# Design review: a nanobody against a C4-type zinc ribbon protein

The target was a C4-type zinc ribbon domain-containing protein from the FCB group.

Target sequence: MNKVMEKLISLHDLDVMISDLANKDISRQEKKLGLYPEAAVAELRKMRDQLASTIDRKHRDMYDRLAGHYGNAVVPVVNQRCSGCLTQLPTAFFASPDRNDQVVTCPSCGRFIYWCD

Starting nanobody, numbered sequentially along the chain: ELQLVESGGGLVQAGGSLTVSCAASGFTLSDYDVGWSRQAPGKERELVAYIDIFGSILYEDTVKGRFTISRDNAKNTLYLQMNSLKPEDTAMYYCARFDFDYDFGWYWGQGTQVTVSG

The predicted pose of the binder on its target:
Amino acid sequence: MNKVMEKLISLHDLDVMISDLANKDISRQEKKLGLYPEAAVAELRKMRDQLASTIDRKHRDMYDRLAGHYGNAVVPVVNQRCSGCLTQLPTAFFASPDRNDQVVTCPSCGRFIYWCD
Amino acid sequence: ELQLVESGGGLVQAGGSLTVSCAASGFTLSDYDVGWSRQAPGKERELVAYIDIFGSILYEDTVKGRFTISRDNAKNTLYLQMNSLKPEDTAMYYCARFDFDYDFGWYWGQGTQVTVSG
């Protein structure tokens, strides 16, 4: 898989983890055990910022625009569909033998897409 | 202000070649995903070829090896070179640009007719 695409997937995974922890309600028992998410969120944000700094500006800017507009920027292809917009992908995507070797976007919604092999 | 103007369509015999072009104004082609779609009578519009903003090129399977998409950034013009044309390539050909700024969807021109006889 293309190294920029791998970084974009990892950035997406970090953003999901940050969002999940940042919005998590904590119970009274978790509070008593000192299980607050703030330190974990701060550490994940540090990792996220370090990863983002290794991605060139063009890809990083596109990621931010997509995430800002849709709430996510990177999605897998499932059953020949973009899993972000659910649109059937054109046949052209199945004719590319190196589709995971390049950074590829959905022609319908613009999100970064990848194939799970 | 934003315009895509297709030209170069016409009548051509099967096995022949034709190049269609798209002059873009109001934006820079290399900053957007751009491409060609086509619509035959009674059929849905289909993507033929495109170049994304990162330079990756994709072709619809039935045109791969026969059609070549390219762009001239100095002229802000997109091309589709069509070789070994078949009657089933007969369609209205549309230049298209993906809008990353507002609607996050395709904007396309008026089209140019390509008719393959024989």
């Amino acid at each position: 898989m293309n190294k920029v695409m791998e970084k974009l997937i990892s950035l997406h995974d970090l953003d999901v983890m940050i969002s999940d922890l940042a919005n998590k309600d904590i119970s009274r028992q978790e509070k008593k055990l000192g299980l607050y998410p703030e330190a974990a969120v701060a550490e994940l944000r540090k990792m996220r910022d370090q990863l983002a700094s290794t991605i060139d500006r063009k890809h990083r800017d596109m990621y931010d625009r997509l995430a800002g507009h849709y709430g996510n920027a990177v999605v897998p292809v499932v059953n020949q569909r973009c899993s972000g917009c659910l649109t059937q992908l054109p046949t052209a995507f199945f004719a590319s033998p190196d589709r995971n070797d390049q950074v590829v976007t959905c022609p319908s919604c613009g999100r970064f897409i990848y194939w799970c092999d | 202000e934003l315009q895509l103007v297709e030209s170069g369509g016409g009548l051509v015999q099967a096995g022949g070649s034709l190049t269609v072009s798209c002059a873009a104004s109001g934006f820079t082609l290399s900053d957007y995903d751009v491409g060609w779609s086509r619509q035959a009578p009674g059929k849905e519009r289909e993507l033929v070829a495109y170049i994304d903003i990162f330079g990756s090129i994709l072709y619809e399977d039935t045109v791969k090896g026969r059609f070549t998409i390219s762009r001239d950034n100095a002229k802000n013009t997109l091309y589709l070179q069509m070789n070994s044309l078949k009657p089933e390539d007969t369609a209205m050909y549309y230049c298209a640009r993906f809008d990353f700024d507002y609607d996050f969807g395709w904007y396309w021109g008026q089209g140019t007719q390509v008719t393959v006889s024989g």

All structures and changes in binding described here were predicted by computation, not measured.

## 1. Positions 58 and 100

With p.Leu58Phe in CDR2 and p.Phe100Gln in CDR3, the design ranked lower than the starting nanobody, which remained the incumbent. Binder Leu58 had rested against target Phe93, and binder Phe100 against target Met62. The variant could not be placed reliably, so its contacts were unknown. Extra bulk at one hydrophobic contact or a polar amide at the other may have been responsible.

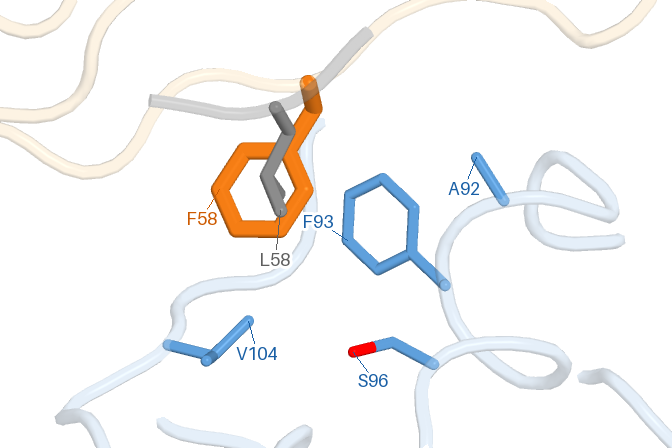
The p.Leu58Phe substitution near target Ala92, Phe93 and Val104, with the old side chain gray, the new one orange and target residues blue. Each close-up shows one of several predicted models, with close polar atoms joined by dashes; the text follows the consensus of the predictions, so the two can differ.

## 2. Positions 53 and 59

The predicted effect of p.Ile53Gln and p.Tyr59Phe, both in CDR2, was negative. Binder Ile53 had packed against Lys58 and Met62 on a target helix, its backbone hydrogen-bonding to that lysine, while binder Tyr59 only grazed target Ala92. No dependable pose emerged. Glutamine may have suited the nonpolar parts of those helix side chains poorly, although the lost tyrosine hydroxyl could also have mattered.

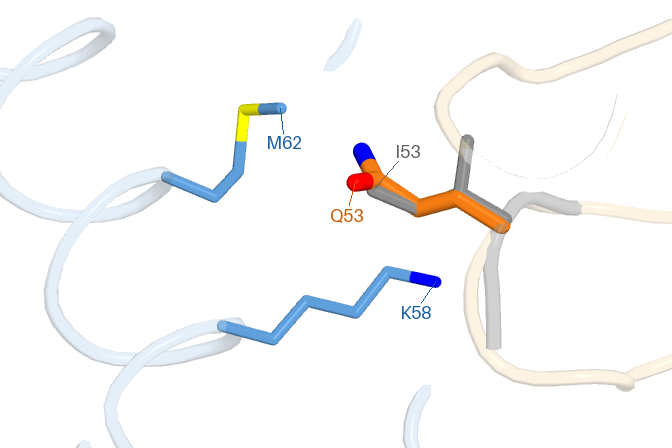
The p.Ile53Gln substitution beside target Lys58 and Met62.

## 3. Positions 54 and 56

Combining p.Phe54Tyr and p.Ser56Gly in CDR2 lowered the ranking. Binder Phe54 had sat among target Lys58, His59, Met62, Val103 and Phe112, and binder Ser56 had hydrogen-bonded to target Gln102 and the Val103 backbone. The new complex was too uncertain to interpret. Possible costs included a hydroxyl in a largely hydrophobic site and a loop made more flexible by glycine.

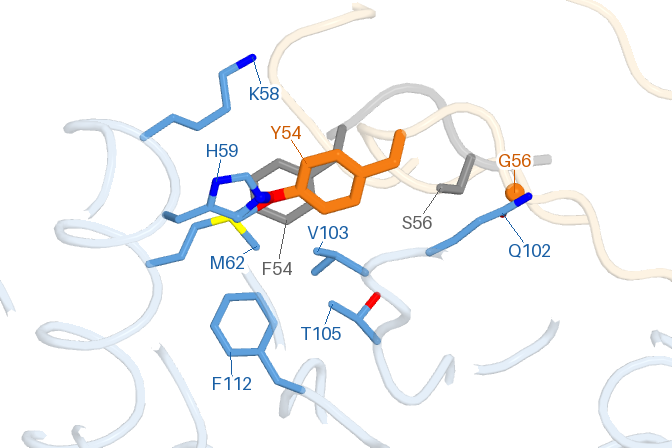
The p.Phe54Tyr and p.Ser56Gly substitutions among target His59, Met62, Gln102, Val103 and Phe112.

## 4. Positions 53 and 100

The design carrying p.Ile53Gly in CDR2 and p.Phe100Leu in CDR3 ranked below the incumbent. Both original side chains had leaned on target Met62. Glycine removed one outright and leucine shrank the other, so thinner coverage of the methionine was a plausible cause, though there was no trustworthy structure to confirm it.

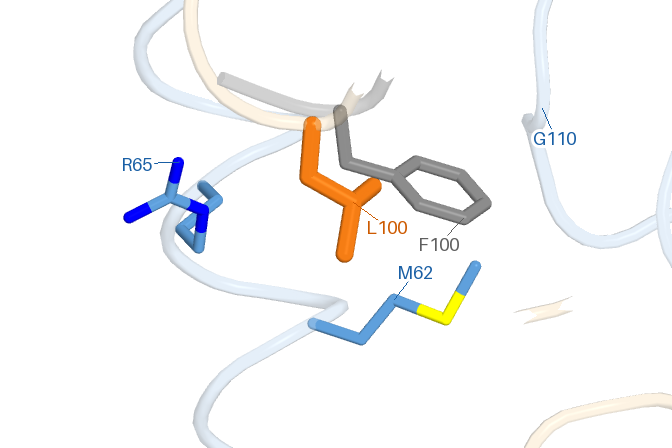
The p.Phe100Leu substitution with target Met62, Arg65 and Gly110.

## 5. Positions 52 and 54

Together, the CDR2 substitutions p.Asp52Glu and p.Phe54Tyr had a negative predicted effect. Binder Asp52 had only brushed target Val103 and Thr105, whereas binder Phe54 had bridged the target's helix and the region around Val103 and Phe112. The variant's placement was unresolved. A second setback with Tyr54 cast suspicion on its hydroxyl, but the longer glutamate was an alternative explanation.

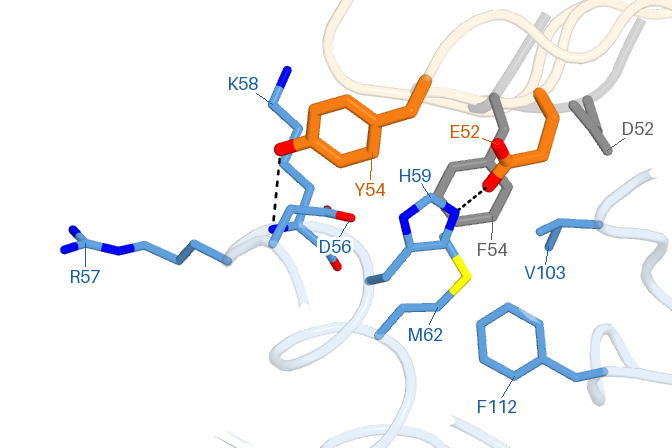
The p.Phe54Tyr and p.Asp52Glu substitutions near target Lys58, His59, Met62, Val103 and Phe112.

## 6. Positions 33 and 98

With p.Asp33Tyr in CDR1 and p.Phe98Gln in CDR3, the ranking was essentially unchanged, and the incumbent stayed. Binder Tyr33 packed against and hydrogen-bonded to target Thr105, which the aspartate had scarcely reached. Binder Gln98 traded the ring's packing on target Ser108, Cys109 and Gly110 for a hydrogen bond to the Ser108 backbone. Binder Phe54 also lost contact with target Val103. The polar gains may have roughly offset the lost packing.

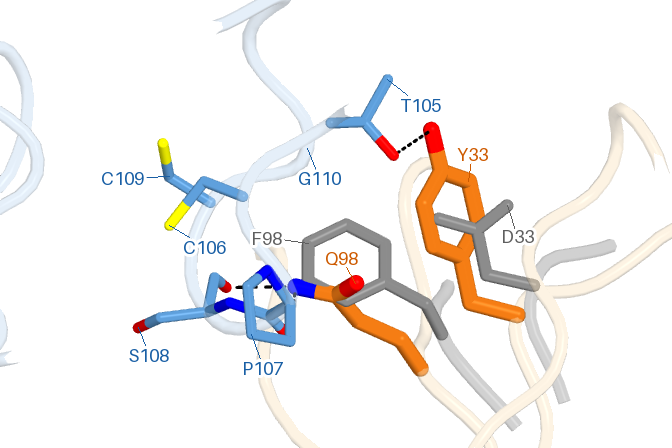
The p.Phe98Gln and p.Asp33Tyr substitutions along target residues Thr105 to Gly110.

## 7. Positions 53 and 54

The pair p.Ile53Val and p.Phe54Asp in CDR2 ranked lower. Valine shortened the side chain that had met target Lys58 and Met62, and aspartate put a charge where a ring had lain against target Met62, Val103 and Phe112. No reliable arrangement was found. Burying a carboxylate in such surroundings is generally costly, making it the likelier, but unproven, cause.

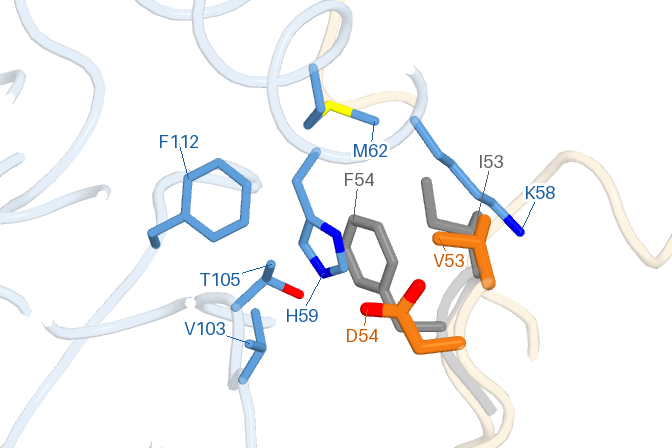
The p.Phe54Asp and p.Ile53Val substitutions, overlaid on the incumbent's pose, near target Lys58, Met62, Val103 and Phe112.

## 8. Positions 58 and 102

For p.Leu58Tyr in CDR2 with p.Tyr102Phe in CDR3, the predicted effect was negative. Binder Leu58 had contacted target Phe93, while binder Tyr102 had lain just within reach of target His69. The new contacts could not be established. Taken with design 1, the result suggested that an aromatic ring fitted binder position 58 less well than leucine.

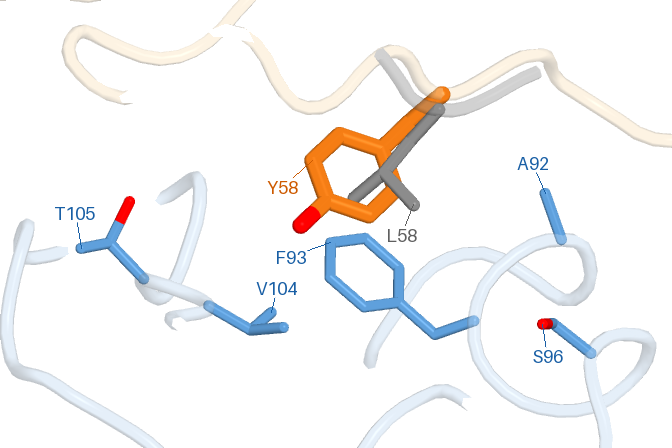
The p.Leu58Tyr substitution near target Phe93, Val104 and Thr105.

## 9. Positions 50 and 53

The design with p.Tyr50Lys and p.Ile53Leu, both in CDR2, ranked higher and became the incumbent. Binder Tyr50 had hydrogen-bonded to the backbone of target Thr105 and rested on Pro107. The flexible lysine kept that backbone bond and also reached the threonine's side chain. Binder Leu53 preserved isoleucine's contacts with target Lys58 and Met62, and binder Phe100 gained packing against target Leu66. Either the added hydrogen bonding or leucine's different branching could have helped.

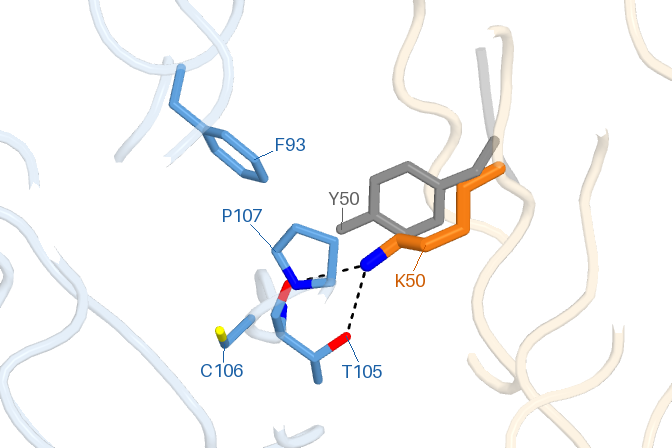
The p.Tyr50Lys substitution beside target Phe93, Thr105, Cys106 and Pro107.

## 10. Positions 56 and 100

Adding p.Ser56Ala in CDR2 and p.Phe100His in CDR3 had a positive predicted effect, and both were carried forward. Binder Ala56 gave up serine's hydrogen bonds to target Gln102 and Val103 and set its methyl group against target Val104. Binder His100 stayed on target Met62 without phenylalanine's contacts to Leu66 and Gly110.

Nearby, binder Asp52 gained a hydrogen bond to the backbone of target Thr105, and binder Phe54 now packed against that threonine. A closer fit of CDR2 to this loop may have outweighed the losses, though neither substitution was tested alone.

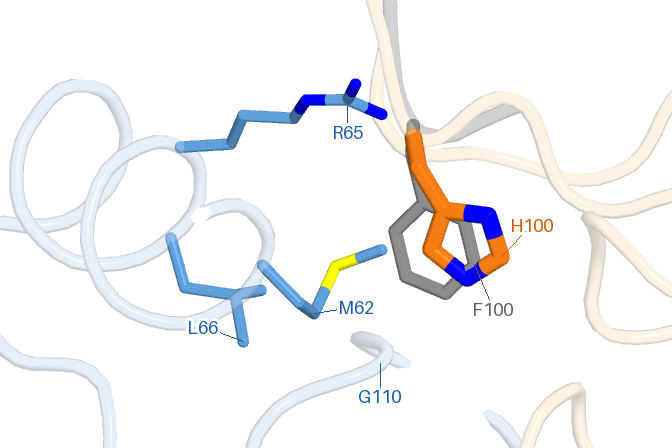
The p.Phe100His substitution among target Met62, Arg65, Leu66 and Gly110.

## 11. Positions 33 and 58

With p.Asp33Leu in CDR1 and p.Leu58Ile in CDR2, the design ranked far lower. In the incumbent, binder Asp33 hydrogen-bonded to target Thr105, and binder Leu58 nestled among target Pro90, Phe93 and Pro107. The variant yielded no credible pose. A nonpolar group beside the threonine hydroxyl, or isoleucine's branching close to the backbone, may have disturbed the fit.

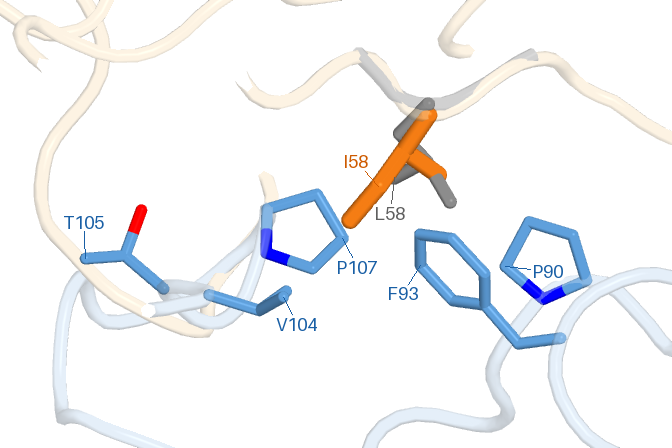
The p.Leu58Ile substitution, overlaid on the incumbent's pose, with target Pro90, Phe93 and Pro107.

## 12. Positions 101 and 104

The predicted effect of p.Asp101Thr and p.Phe104Met in CDR3 was strongly negative. Binder Asp101 had formed a salt bridge with target Arg65, and binder Phe104 had covered target Arg65, Leu66, His69 and Tyr70. Although the new geometry was uncertain, threonine could not supply the charge and methionine lacked the flat ring. Either loss might have loosened the modelled hold on this helix.

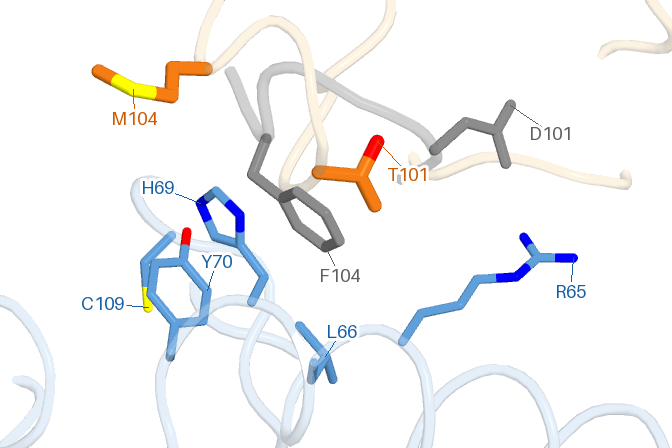
The p.Phe104Met and p.Asp101Thr substitutions, overlaid on the incumbent's pose, beside target Arg65, Leu66, His69 and Tyr70.

## 13. Positions 50 and 102

The CDR2 reversion p.Lys50Tyr, paired with p.Tyr102Ser in CDR3, ranked lower. Binder Lys50 had hydrogen-bonded to target Thr105 and lain against Pro107, but the tyrosine only skimmed target Phe93 and Thr105. Binder Asp52 lost its bond to the Thr105 backbone, and binder Phe54 its packing on target Val103 and Thr105. Binder position 102 remained marginally in touch with target His69, so its contacts explained little. The cost appeared to lie along the target loop.

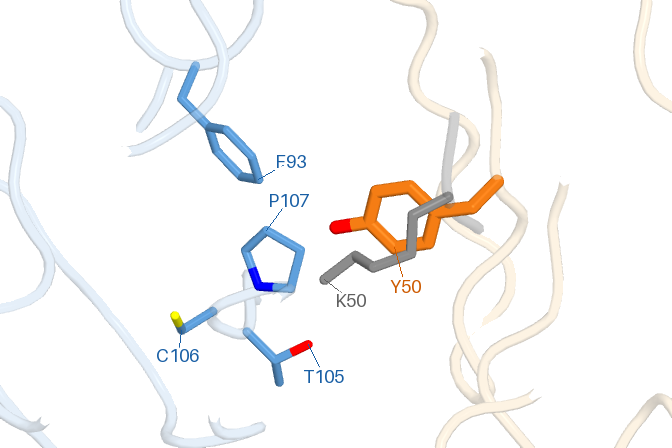
The p.Lys50Tyr substitution near target Phe93, Thr105, Cys106 and Pro107.

## 14. Positions 33 and 50

Pairing p.Lys50Tyr with p.Asp33Asn in CDR1 gave a design that ranked higher and replaced the incumbent. Here binder Tyr50 hydrogen-bonded to target Thr105 and the Cys106 backbone while packing against Cys106 and Pro107. Binder Asn33 lost aspartate's bond to target Thr105, keeping only glancing contact with it and Gly110.

Elsewhere, binder Asp52 gained packing on target Thr105, and binder Trp106 a hydrogen bond to the target's Ser108 backbone. Binder Ser30, Phe54 and Leu58 lost contacts with target Lys58, Val103 and Pro90, respectively. The contrast with design 13 suggested that tyrosine's value depended on its context, whether the neutral Asn33, the retained Tyr102 or both.

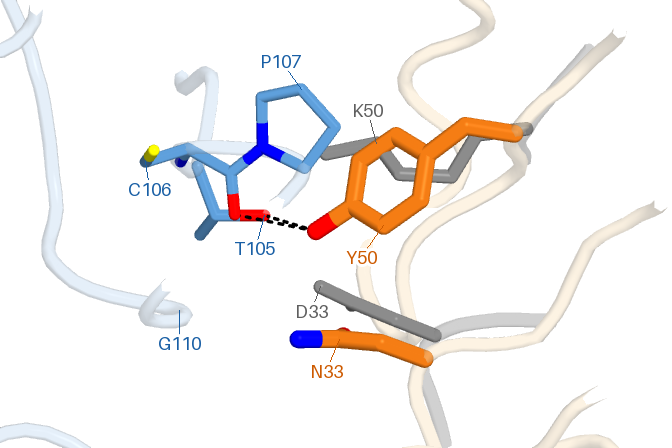
The p.Lys50Tyr and p.Asp33Asn substitutions with target Thr105, Cys106, Pro107 and Gly110.

## 15. Positions 101 and 104

The CDR3 substitutions p.Asp101Trp and p.Phe104His dropped the design far below the incumbent. Binder Trp101 lay against target Met62 and Arg65 but could not form the salt bridge, and binder His104 made no lasting contact where phenylalanine had covered the helix. The pose shifted, and despite some new contacts, binder Tyr50 lost target Cys106. As in design 12, the acid, the hydrophobic ring or both seemed important for anchoring CDR3.

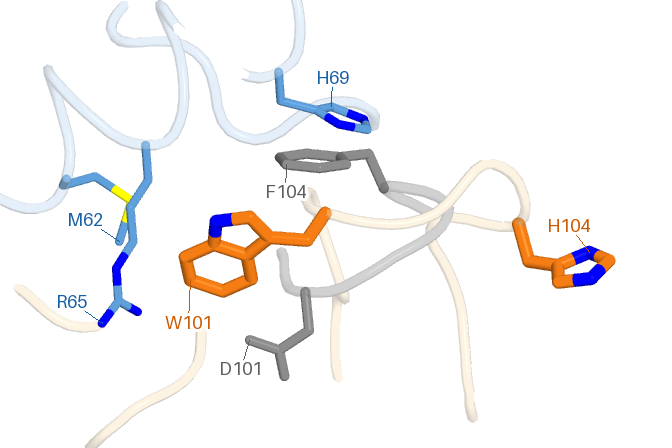
The p.Asp101Trp and p.Phe104His substitutions near target Met62, Arg65 and His69, with the earlier binder overlaid on the new pose.

## 16. Positions 52 and 58

Introducing p.Asp52Ala and p.Leu58Phe into CDR2 had a large negative predicted effect. Alanine removed aspartate's hydrogen bonds to the backbone and side chain of target Thr105. Binder Phe58 kept target Phe93 but exchanged Pro107 for Val104. Binder Asn33 and Tyr50 gained bonds to target Thr105, yet Tyr50 lost target Cys106, and binder Leu53 lost its backbone bond to target Lys58. Both the missing carboxylate and the bulkier ring were plausible causes.

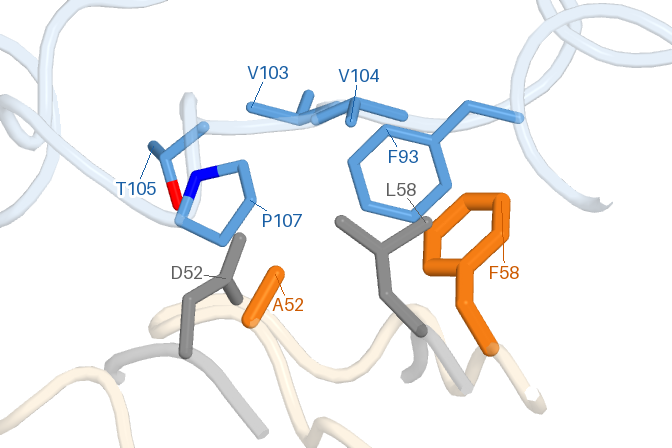
The p.Leu58Phe and p.Asp52Ala substitutions among target Phe93, Val104, Thr105 and Pro107.

## The best design and what the predictions favored

Design 14 was the best overall, ranking far higher than the start with a confidently predicted interface. It carried p.Asp33Asn, p.Ile53Leu, p.Ser56Ala and p.Phe100His, with position 50 restored to tyrosine.

Final sequence: ELQLVESGGGLVQAGGSLTVSCAASGFTLSDYNVGWSRQAPGKERELVAYIDLFGAILYEDTVKGRFTISRDNAKNTLYLQMNSLKPEDTAMYYCARFDHDYDFGWYWGQGTQVTVSG

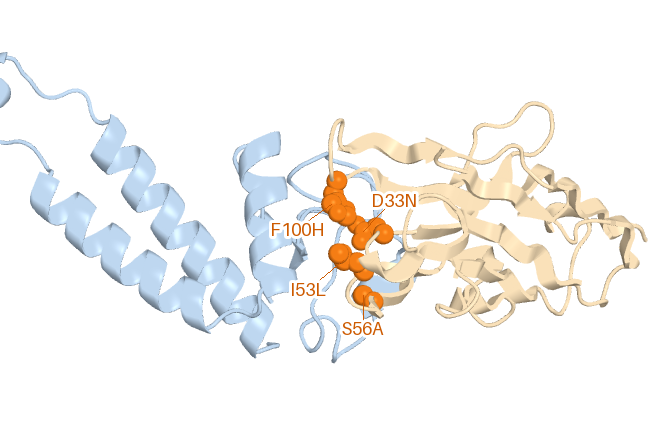
The whole final complex, with the target pale blue, the binder pale orange and side chains that differ from the start as orange spheres.

Along the target's helical stretch from Lys58 to Tyr70, the predictions favored hydrophobic coverage and a complementary charge. That meant binder Leu53, Phe54 and His100 around target Met62, an acid at binder 101 facing target Arg65, and phenylalanine at binder 104 over target Leu66, His69 and Tyr70.

At the target loop from Val104 to Gly110, they favored hydrogen bonds from binder Tyr50, Asp52 and Trp106, flanked by packing from the small Ala56 and aromatic Phe98. Lysine also served at binder 50, and asparagine at 33 accompanied the tyrosine's best result. Binder Leu58 linked target Phe93 and Pro107, while the untested framework residues Leu47, Asp61 and Lys64 added contacts at target Pro107 and Pro90 to Ala92.

The predictions disfavored designs with tyrosine or aspartate at binder 54, glutamine or smaller residues at 53, an aromatic ring or isoleucine at 58, a replacement for Asp52, or the joint loss of Asp101 and Phe104. Because substitutions came in pairs, each single-position preference remained an inference.